An arginine on one of its helices gives this target a versatile handhold, with a charged tip that can pair with an acid and a long stem on which other side chains can rest. The target is a bacterial stress-response A/B barrel domain-containing protein, and the binder is a nanobody. All structures here are predicted, and every effect comes from comparing computed interfaces, with nothing measured.

Target sequence: MVRHVVMWRLKEDAGGKGRKEYAAMLAGELEGLGGLIPGILSIQAGVDHGCPGEGFDLVLVSDFPDWDALEAYQLHPEHERVRALVAGAAASRAVVDYQIS

Starting nanobody: QVQLQESGGGLVQAGGSLRLSCAAAGRTDNIYSMGWFRQAPGKEREFVGTMIWSDGSIYYADSVKGRFIISRDNAKNTVYLQMNSLKPEDTAVYYCAAFVYDRRSGRPTDYWGQGTQVTVSS

Computed backbone of the complex, before any changes:
């Protein structure tokens, strides 16, 4: 089993909404991929609870059966749509992919 | 390592048409997809459509389906957006995006153009 963890720090004025509200909208888009892309074992996105500017704003935690499933997810057209929305809003991104079983 | 350049934006009256172009340069051999996004003032960046480069499969947002047509020129690494039946709501900066997947690293990378303005007057 493979775990895919991504964190983003959002731009200060991302979209026309406050940073936390925009992060919540993006979290909804990310979690929505669970219903659009086959082969995801679990997917959860979260908005940081802490004060803005002290850490990352948005996190994705997702599980896949193997590395091939993670690759297929990343190459899916629905993933491309959401990835680009998040990338356009992000000031920085950090990623860790690892095997958990 | 991939540079994208949009062109073809401008001012057009409602009901008119425009064709946008996006040329990719640099290390283009690993491009997985190329597509279009747009952002109106004070709004989130919105998906318009994308083409999977290997097989030509195309996906559109519902708001543009039937009016916008994505096409390509493989020889020039260029994707096009034909925008027909334009509405004032289509006014936005249009961005080209390319998704590059490098199997060696297992890490995807996205590249963005600088954007081209499309303004649709009523």
């Amino acid at each position: 089993m493979v775990r895919h963890v991504v964190m983003w720090r959002l731009k200060e004025d991302a979209g026309g909404k406050g940073r936390k509200e925009y992060a919540a909208m993006l979290a909804g888009e990310l979690e929505g991929l669970g219903g659009l892309i086959p082969g995801i074992l679990s997917i959860q996105a979260g908005v940081d609870h802490g004060c803005p500017g002290e850490g990352f704003d948005l996190v994705l935690v997702s599980d896949f059966p193997d590395w091939d499933a993670l690759e297929a997810y990343q190459l899916h057209p629905e993933h491309e749509r959401v990835r680009a929305l998040v990338a356009g809003a992000a000031a920085s991104r950090a990623v860790v992919d690892y095997q958990i079983s | 390592q991939v540079q994208l350049q949009e062109s073809g934006g401008g001012l057009v009256q409602a009901g008119g048409s425009l064709r946008l172009s996006c040329a990719a340069a640099g290390r283009t051999d690993n491009i997985y997809s190329m597509g279009w996004f747009r952002q109106a003032p004070g709004k989130e960046r919105e998906f318009v459509g994308t083409m999977i480069w290997s097989d030509g499969s195309i996906y559109y947002a519902d708001s543009v389906k039937g009016r916008f047509i994505i096409s390509r020129d493989n020889a020039k690494n260029t994707v096009y957006l034909q925008m027909n039946s334009l509405k004032p709501e289509d006014t936005a900066v249009y961005y080209c995006a390319a998704f590059v997947y490098d199997r060696r690293s297992g890490r995807p990378t996205d590249y963005w153009g600088q954007g081209t303005q499309v303004t649709v007057s009523s």

Numbering runs sequentially along each chain, without an antibody scheme. The arginine is the target's Arg83, which starts out in a salt bridge with the binder's Asp110 and in contact with its Phe99. Each round is compared with the baseline, the best design up to that point.

## Round 1: position 108

P108L replaces a CDR3 proline that only grazes the target's Gln74. Predicted affinity rises, and this design becomes the baseline.

Leu108 packs against Gln74 and makes a backbone hydrogen bond to Arg83. Elsewhere, the binder's Gly106 gains a backbone hydrogen bond to Gln74, and its Glu44 meets the target's Leu85. Leucine reaches farther than proline and frees the backbone from a ring, which probably lets the loop settle against the helix.

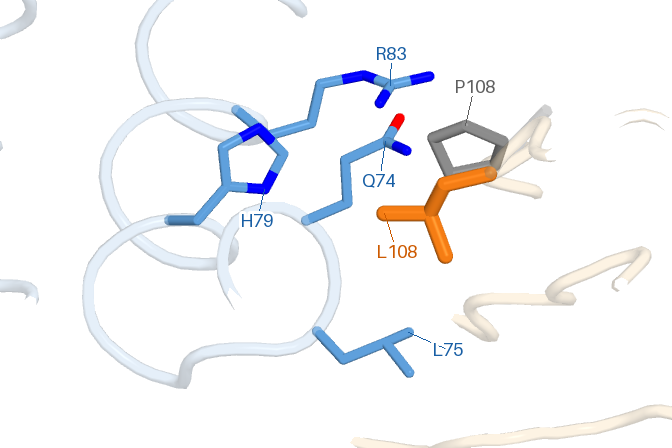
P108L near the target's Gln74, Leu75, His79 and Arg83, with the old side chain in gray, the new one in orange and target residues in blue. Here and below, any dashes link polar atoms that lie close in one sampled model; the text goes by what most predictions agree on, which may be fewer bonds.

## Round 2: positions 99 and 103

F99Y/R103Y puts tyrosine at two CDR3 sites. Phe99 lies against the target's Glu80 and Arg83, while Arg103 forms a salt bridge with its Glu71. The pair underperforms badly in silico and is dropped.

The model finds no dependable way to dock this variant. Tyrosine cannot supply the positive charge that Glu71 had as a partner, and an added hydroxyl may crowd position 99, but this round cannot separate those explanations.

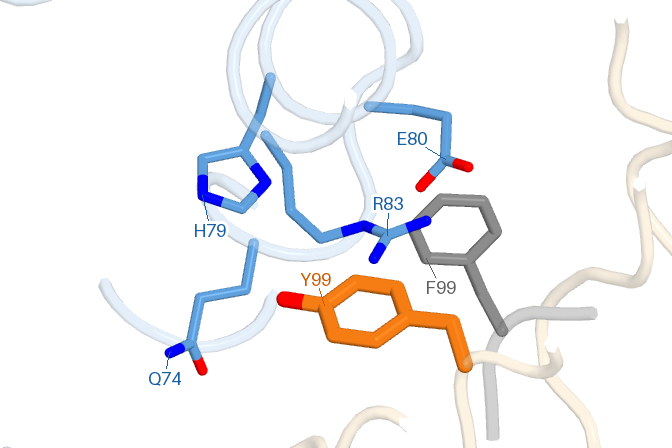
F99Y beside the target's Gln74, His79, Glu80 and Arg83.

## Round 3: position 103

R103G removes the side chain that pairs with the target's Glu71. Predicted affinity falls sharply, so Arg103 stays.

Again the binding arrangement is uncertain. Both variants lacking this arginine behave alike, suggesting that its salt bridge anchors CDR3, although glycine may also loosen the loop. Losing Arg103 could account for the previous result by itself, which leaves the effect of Tyr99 unknown.

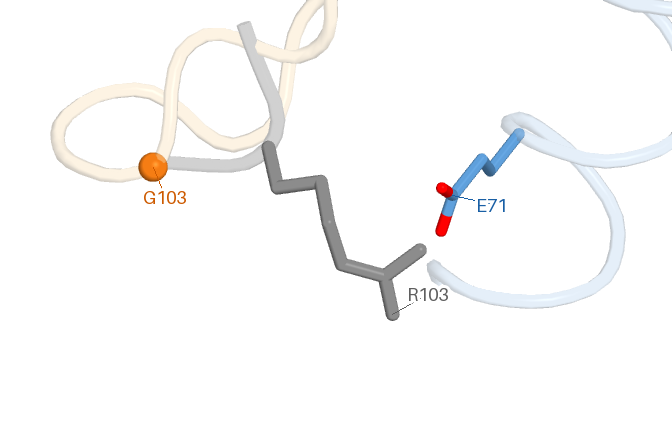
R103G and the target's Glu71.

## Round 4: positions 32 and 109

Y32R/T109S combines replacements in CDR1 and CDR3. Tyr32 rests on the target's Leu75 and hydrogen-bonds to its backbone, while Thr109 brushes Arg83. The modelled interface improves, and both replacements enter the baseline.

The nanobody shifts on the target. Arg32 packs against Leu75 and Glu80, and Ser109 makes a backbone hydrogen bond to Arg83. In the binder's framework, Phe37 gains contact with the target's Gly88, and Phe47 with Ala84 and Leu85. In exchange, the binder's Glu44 leaves Tyr22 and Leu85, and its Thr50 loses a hydrogen bond to Glu80. Better seating of the framework rings on the helix may explain the gain, but neither replacement can be credited alone.

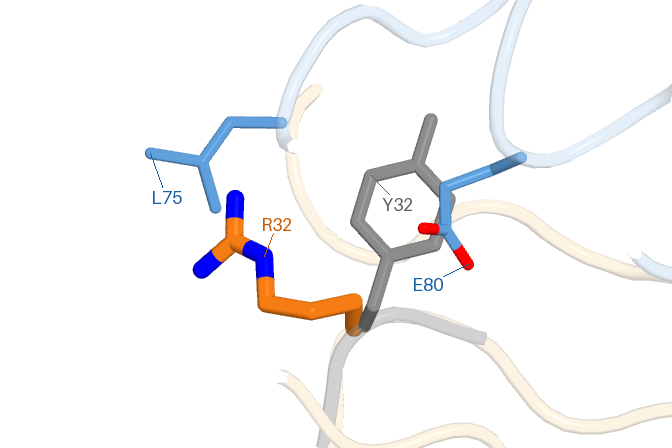
Y32R with the target's Leu75 and Glu80, the old binder overlaid on the new pose.

## Round 5: position 54

S54G trims a CDR2 serine that makes only glancing contact with the target's Pro77. The modelled interface deteriorates markedly, and the serine is retained.

Gly54 has no lasting contact, and the pose moves. The binder's Tyr59 picks up Pro77, but Arg32 loses the target's Glu80, Phe37 loses Gly88 and Phe47 loses Ala84, undoing contacts gained in round 4. Serine probably helps hold CDR2 in shape, a job that flexible glycine does poorly.

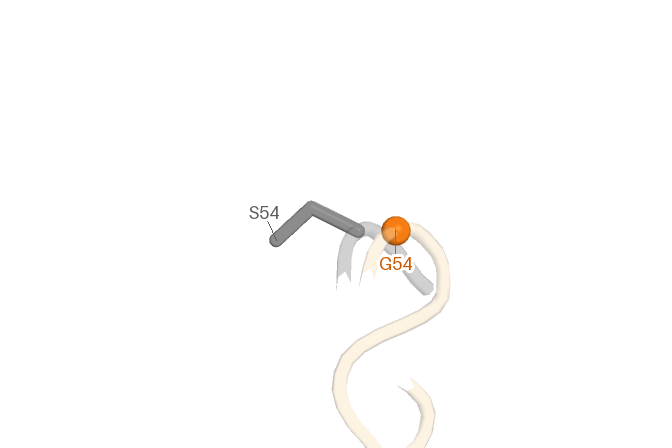
S54G, with the old binder overlaid on the new pose and no target residue near enough to draw.

## Round 6: position 100

V100T alters a CDR3 residue whose backbone hydrogen-bonds to the target's Arg83. The variant outperforms the baseline in silico and takes its place.

Thr100 makes the same backbone bond, so the contacts do not explain the gain. Threonine keeps valine's branched shape while trading a methyl for a hydroxyl, which might better suit polar surroundings.

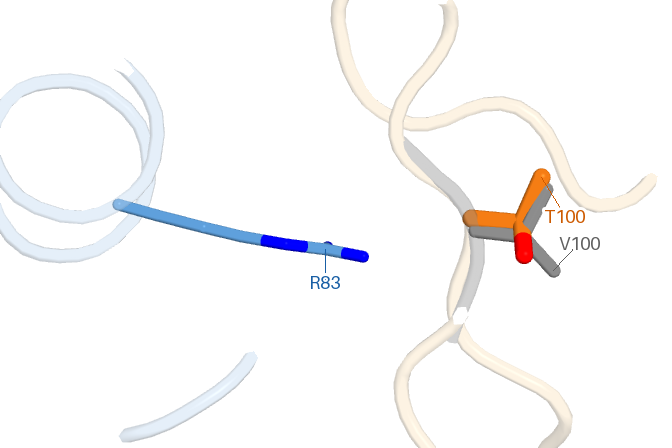
V100T next to the target's Arg83.

## Round 7: positions 30 and 106

N30R/G106R introduces two arginines. Asn30 in CDR1 has no regular partner on the target, and Gly106 in CDR3 just skims Gln74. Predicted affinity is essentially unchanged, and neither replacement is kept.

Arg30 stays out of contact, while Arg106 lies against the target's Trp67. Arginine can pair favorably with an aromatic ring, but this peripheral contact brings no evident net benefit.

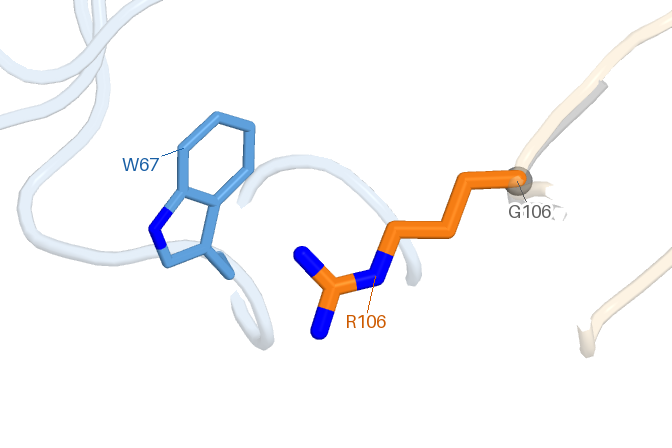
G106R alongside the target's Trp67.

## Round 8: positions 52 and 109

I52R/S109D adds opposite charges. Ile52 in CDR2 packs against the target's Pro77 and Glu80, and Ser109 bonds to Arg83 through its backbone. There is a steep fall in predicted affinity, and the baseline stands.

Arg52 keeps Pro77 and forms a salt bridge with Glu80, while Asp109 preserves the backbone bond. The binder's Glu44 regains the target's Tyr22, but its Asp55 loses Pro77. Either new charge may cost more to shield from water than it repays, or the long arginine may disturb CDR2. A new salt bridge does not guarantee a better design.

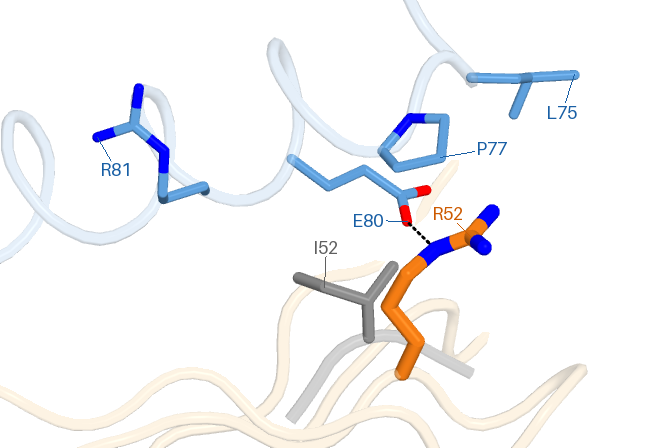
I52R among the target's Leu75, Pro77, Glu80 and Arg81.

## Round 9: position 99

F99L replaces the CDR3 ring that now covers the target's Arg83, Ala84 and Ala87. This design underperforms by a wide margin in silico and is set aside.

The nanobody docks differently, with Leu99 against the target's Leu75. Alanines leave a shallow, nonpolar patch on a helix, and a broad ring probably covers it in a way that leucine cannot.

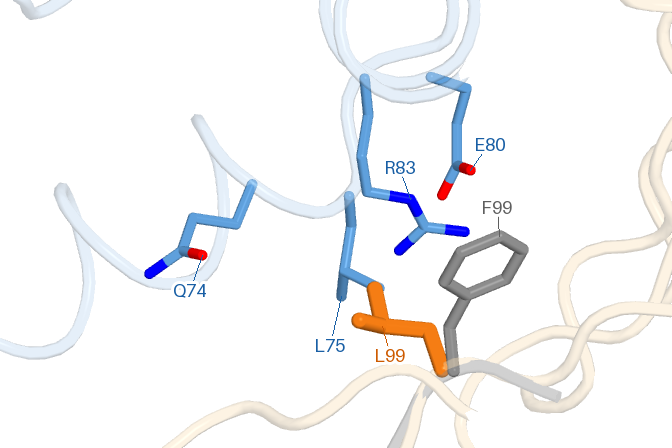
F99L with the target's Gln74, Leu75, Glu80 and Arg83, the old binder superimposed on the new pose.

## Round 10: position 99

F99I puts isoleucine in place of the same ring over the target's Arg83, Ala84 and Ala87. The modelled interface deteriorates, though less than with leucine, and Phe99 remains.

Ile99 holds Arg83 and Ala84 but misses Ala87. The binder also loses the hydrogen bonds from Ser33 to Glu80 and from Thr100 to Arg83, along with Phe47's contact with Ala84. It gains a salt bridge from Arg32 to Glu80, a backbone bond from Gly106 to Gln74 and packing of Arg107 on Val95, evidently not enough to compensate. Both aliphatic replacements suggest that the ring's size and shape matter beyond hydrophobicity.

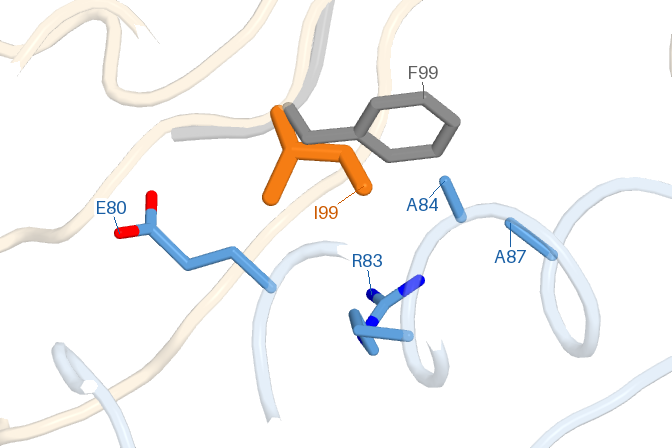
F99I against the target's Glu80, Arg83, Ala84 and Ala87.

## Round 11: position 106

G106R now appears alone, replacing the glycine that skims the target's Gln74. The variant performs on a par with the baseline in silico and is not adopted.

This time Arg106 finds no consistent partner, so the Trp67 contact of round 7 was probably incidental.

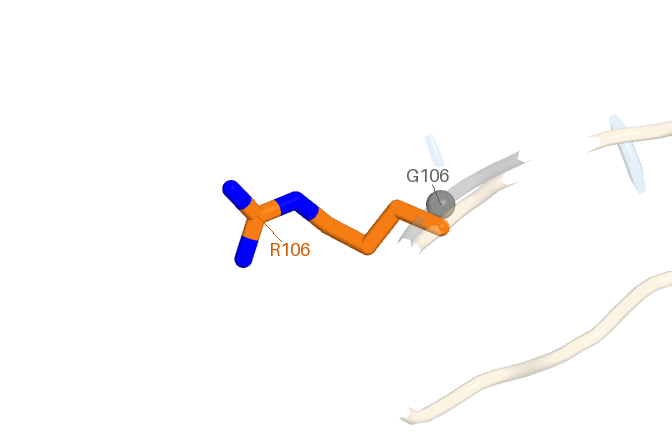
G106R, with no target residue close enough to show.

## Round 12: position 53

W53F shrinks a CDR2 aromatic residue that has no stable contact with the target. Predicted affinity holds level, and the baseline keeps tryptophan.

Phe53 is equally detached. The binder's Glu44 gains a hydrogen bond to the backbone of the target's Asp13, and its Leu108 reaches Arg93, without net effect. Either ring appears adequate here.

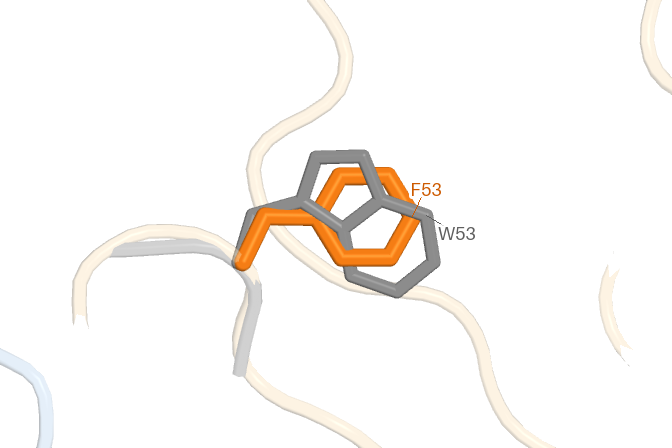
W53F, with no target residue within drawing range.

## Round 13: position 58

I58T makes a CDR2 residue more polar at a spot with no persistent target contact. The modelled interface is about as good as before, and Ile58 stays.

Thr58 also remains clear of the target, which likely explains the tolerance.

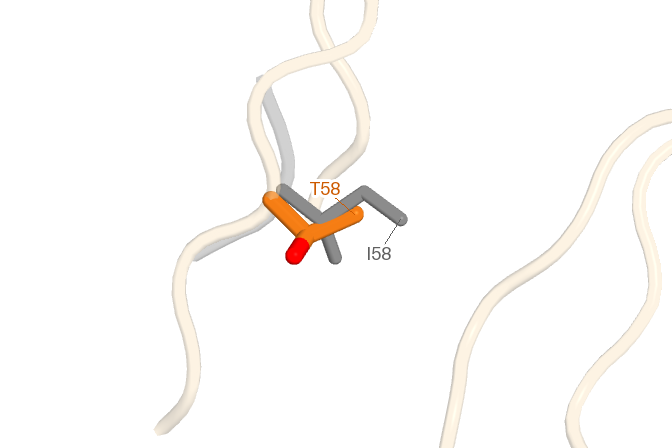
I58T, with no target residue near enough to include.

## Round 14: positions 58 and 106

I58T/G106R joins two earlier replacements, at the non-contacting Ile58 and at Gly106 on the fringe of the target's Gln74. Predicted affinity hardly moves, so the baseline carries on.

Thr58 has no steady partner, and Arg106 only brushes the target's Trp67 and Gln74. Two neutral changes remain neutral together.

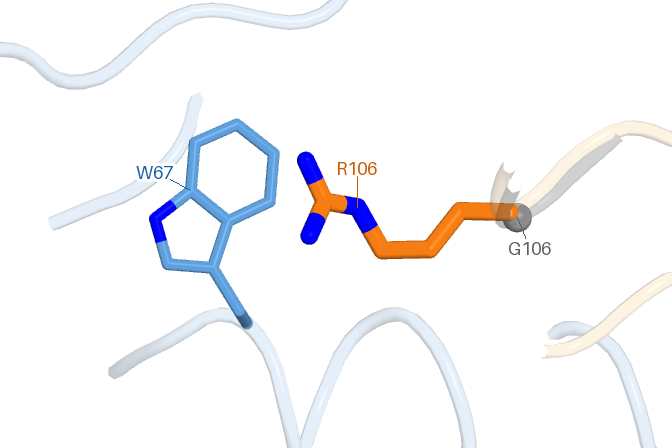
G106R near the target's Trp67.

## Round 15: positions 55 and 108

D55R/L108V reverses a charge in CDR2 and shortens a side chain in CDR3. Asp55 packs against the target's Pro77, and Leu108 now rests on Arg83. The modelled interface deteriorates severely, and both replacements are discarded.

No reliable docking emerges. Valine may be too short to cover Arg83, or the new arginine may disrupt CDR2 beside Pro77. Their separate effects are unknown.

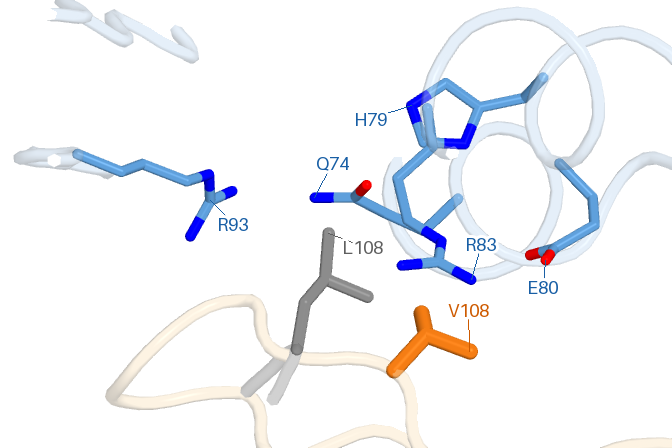
L108V amid the target's Gln74, His79, Glu80, Arg83 and Arg93.

## Round 16: position 59

Y59W enlarges a CDR2 ring that lies against the target's Arg81. In silico, the variant roughly matches the baseline, which keeps tyrosine.

Trp59 packs on the same arginine. Either flat ring seems able to support that side chain, and the extra area adds nothing apparent.

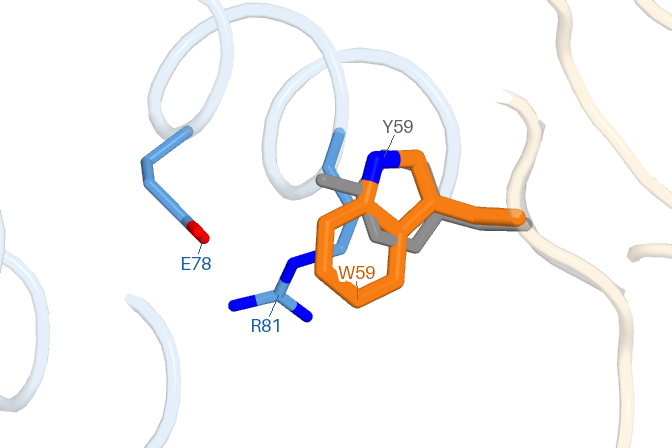
Y59W by the target's Glu78 and Arg81.

## Round 17: positions 52 and 101

I52L/Y101F makes two conservative replacements. Ile52 touches the target's Pro77 and Glu80, while Tyr101 in CDR3 hydrogen-bonds to Glu71 and packs against Glu71, Gln74 and Leu75. Predicted affinity falls a long way, and neither is carried forward.

The binder adopts another pose, in which Leu52 merely grazes Leu75 and Phe101 scarcely reaches Glu71. Losing the tyrosine hydroxyl may release Glu71, and isoleucine's branching may matter beside Pro77. Both variants altered at position 52 fare poorly, but each carries a second replacement, so the cause stays open.

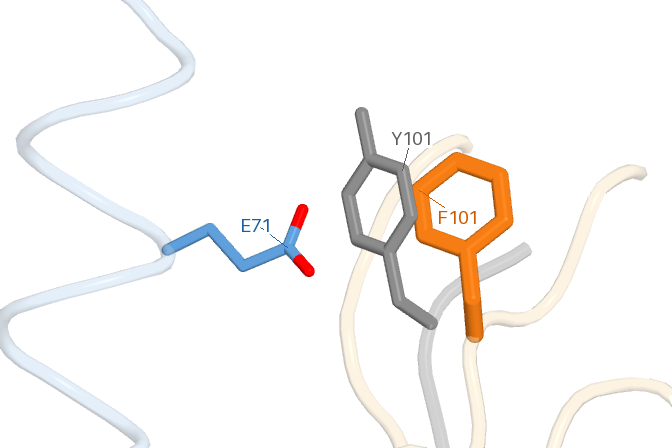
Y101F and the target's Glu71, with the old binder laid over the new pose.

## The resulting design

The best design overall is the baseline from round 6, carrying Y32R/V100T/P108L/T109S. It far outperforms the starting nanobody in silico, and its interface is predicted with confidence.

Final nanobody: QVQLQESGGGLVQAGGSLRLSCAAAGRTDNIRSMGWFRQAPGKEREFVGTMIWSDGSIYYADSVKGRFIISRDNAKNTVYLQMNSLKPEDTAVYYCAAFTYDRRSGRLSDYWGQGTQVTVSS

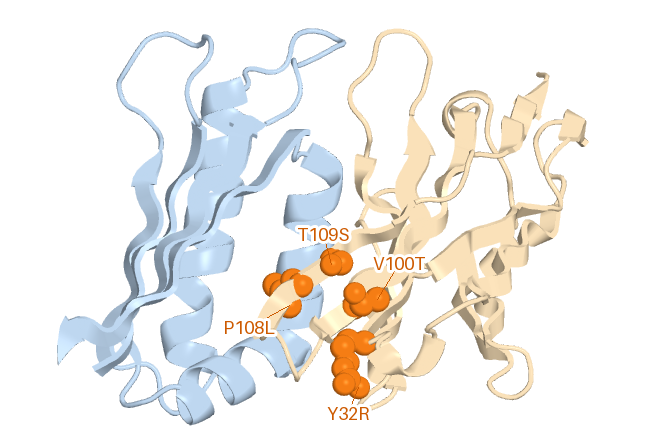
The whole final complex, with the target in pale blue, the binder in pale orange and side chains that differ from the start as orange spheres.

## What this target wants

The predictions favor a binder that surrounds the target's Arg83, with packing from Phe99 and Leu108, backbone hydrogen bonds from Thr100 and Ser109, and a salt bridge from Asp110. For the target's Glu71 they favor the positive charge of Arg103, accompanied by Tyr101, which offers a hydroxyl while its ring covers Gln74 and Leu75.

The target's low-lying stretch of Ala84, Leu85, Ala87 and Gly88 appears to suit broad aromatic side chains, supplied by Phe37, Phe47, Phe99 and Trp112. Around its Pro77 and Glu80, the best model uses the binder's Arg32, Ser33, Ile52 and Asp55, with Ser54 probably supporting CDR2. Either tyrosine or tryptophan at binder position 59 serves against Arg81.

The predictions argue against removing Arg103, replacing Phe99 with leucine or isoleucine, or putting glycine at 54. They also disfavor I52R/S109D, D55R/L108V and I52L/Y101F, though only as pairs. Binder positions 30, 53, 58 and 106 tolerate the replacements tried, with no predicted gain.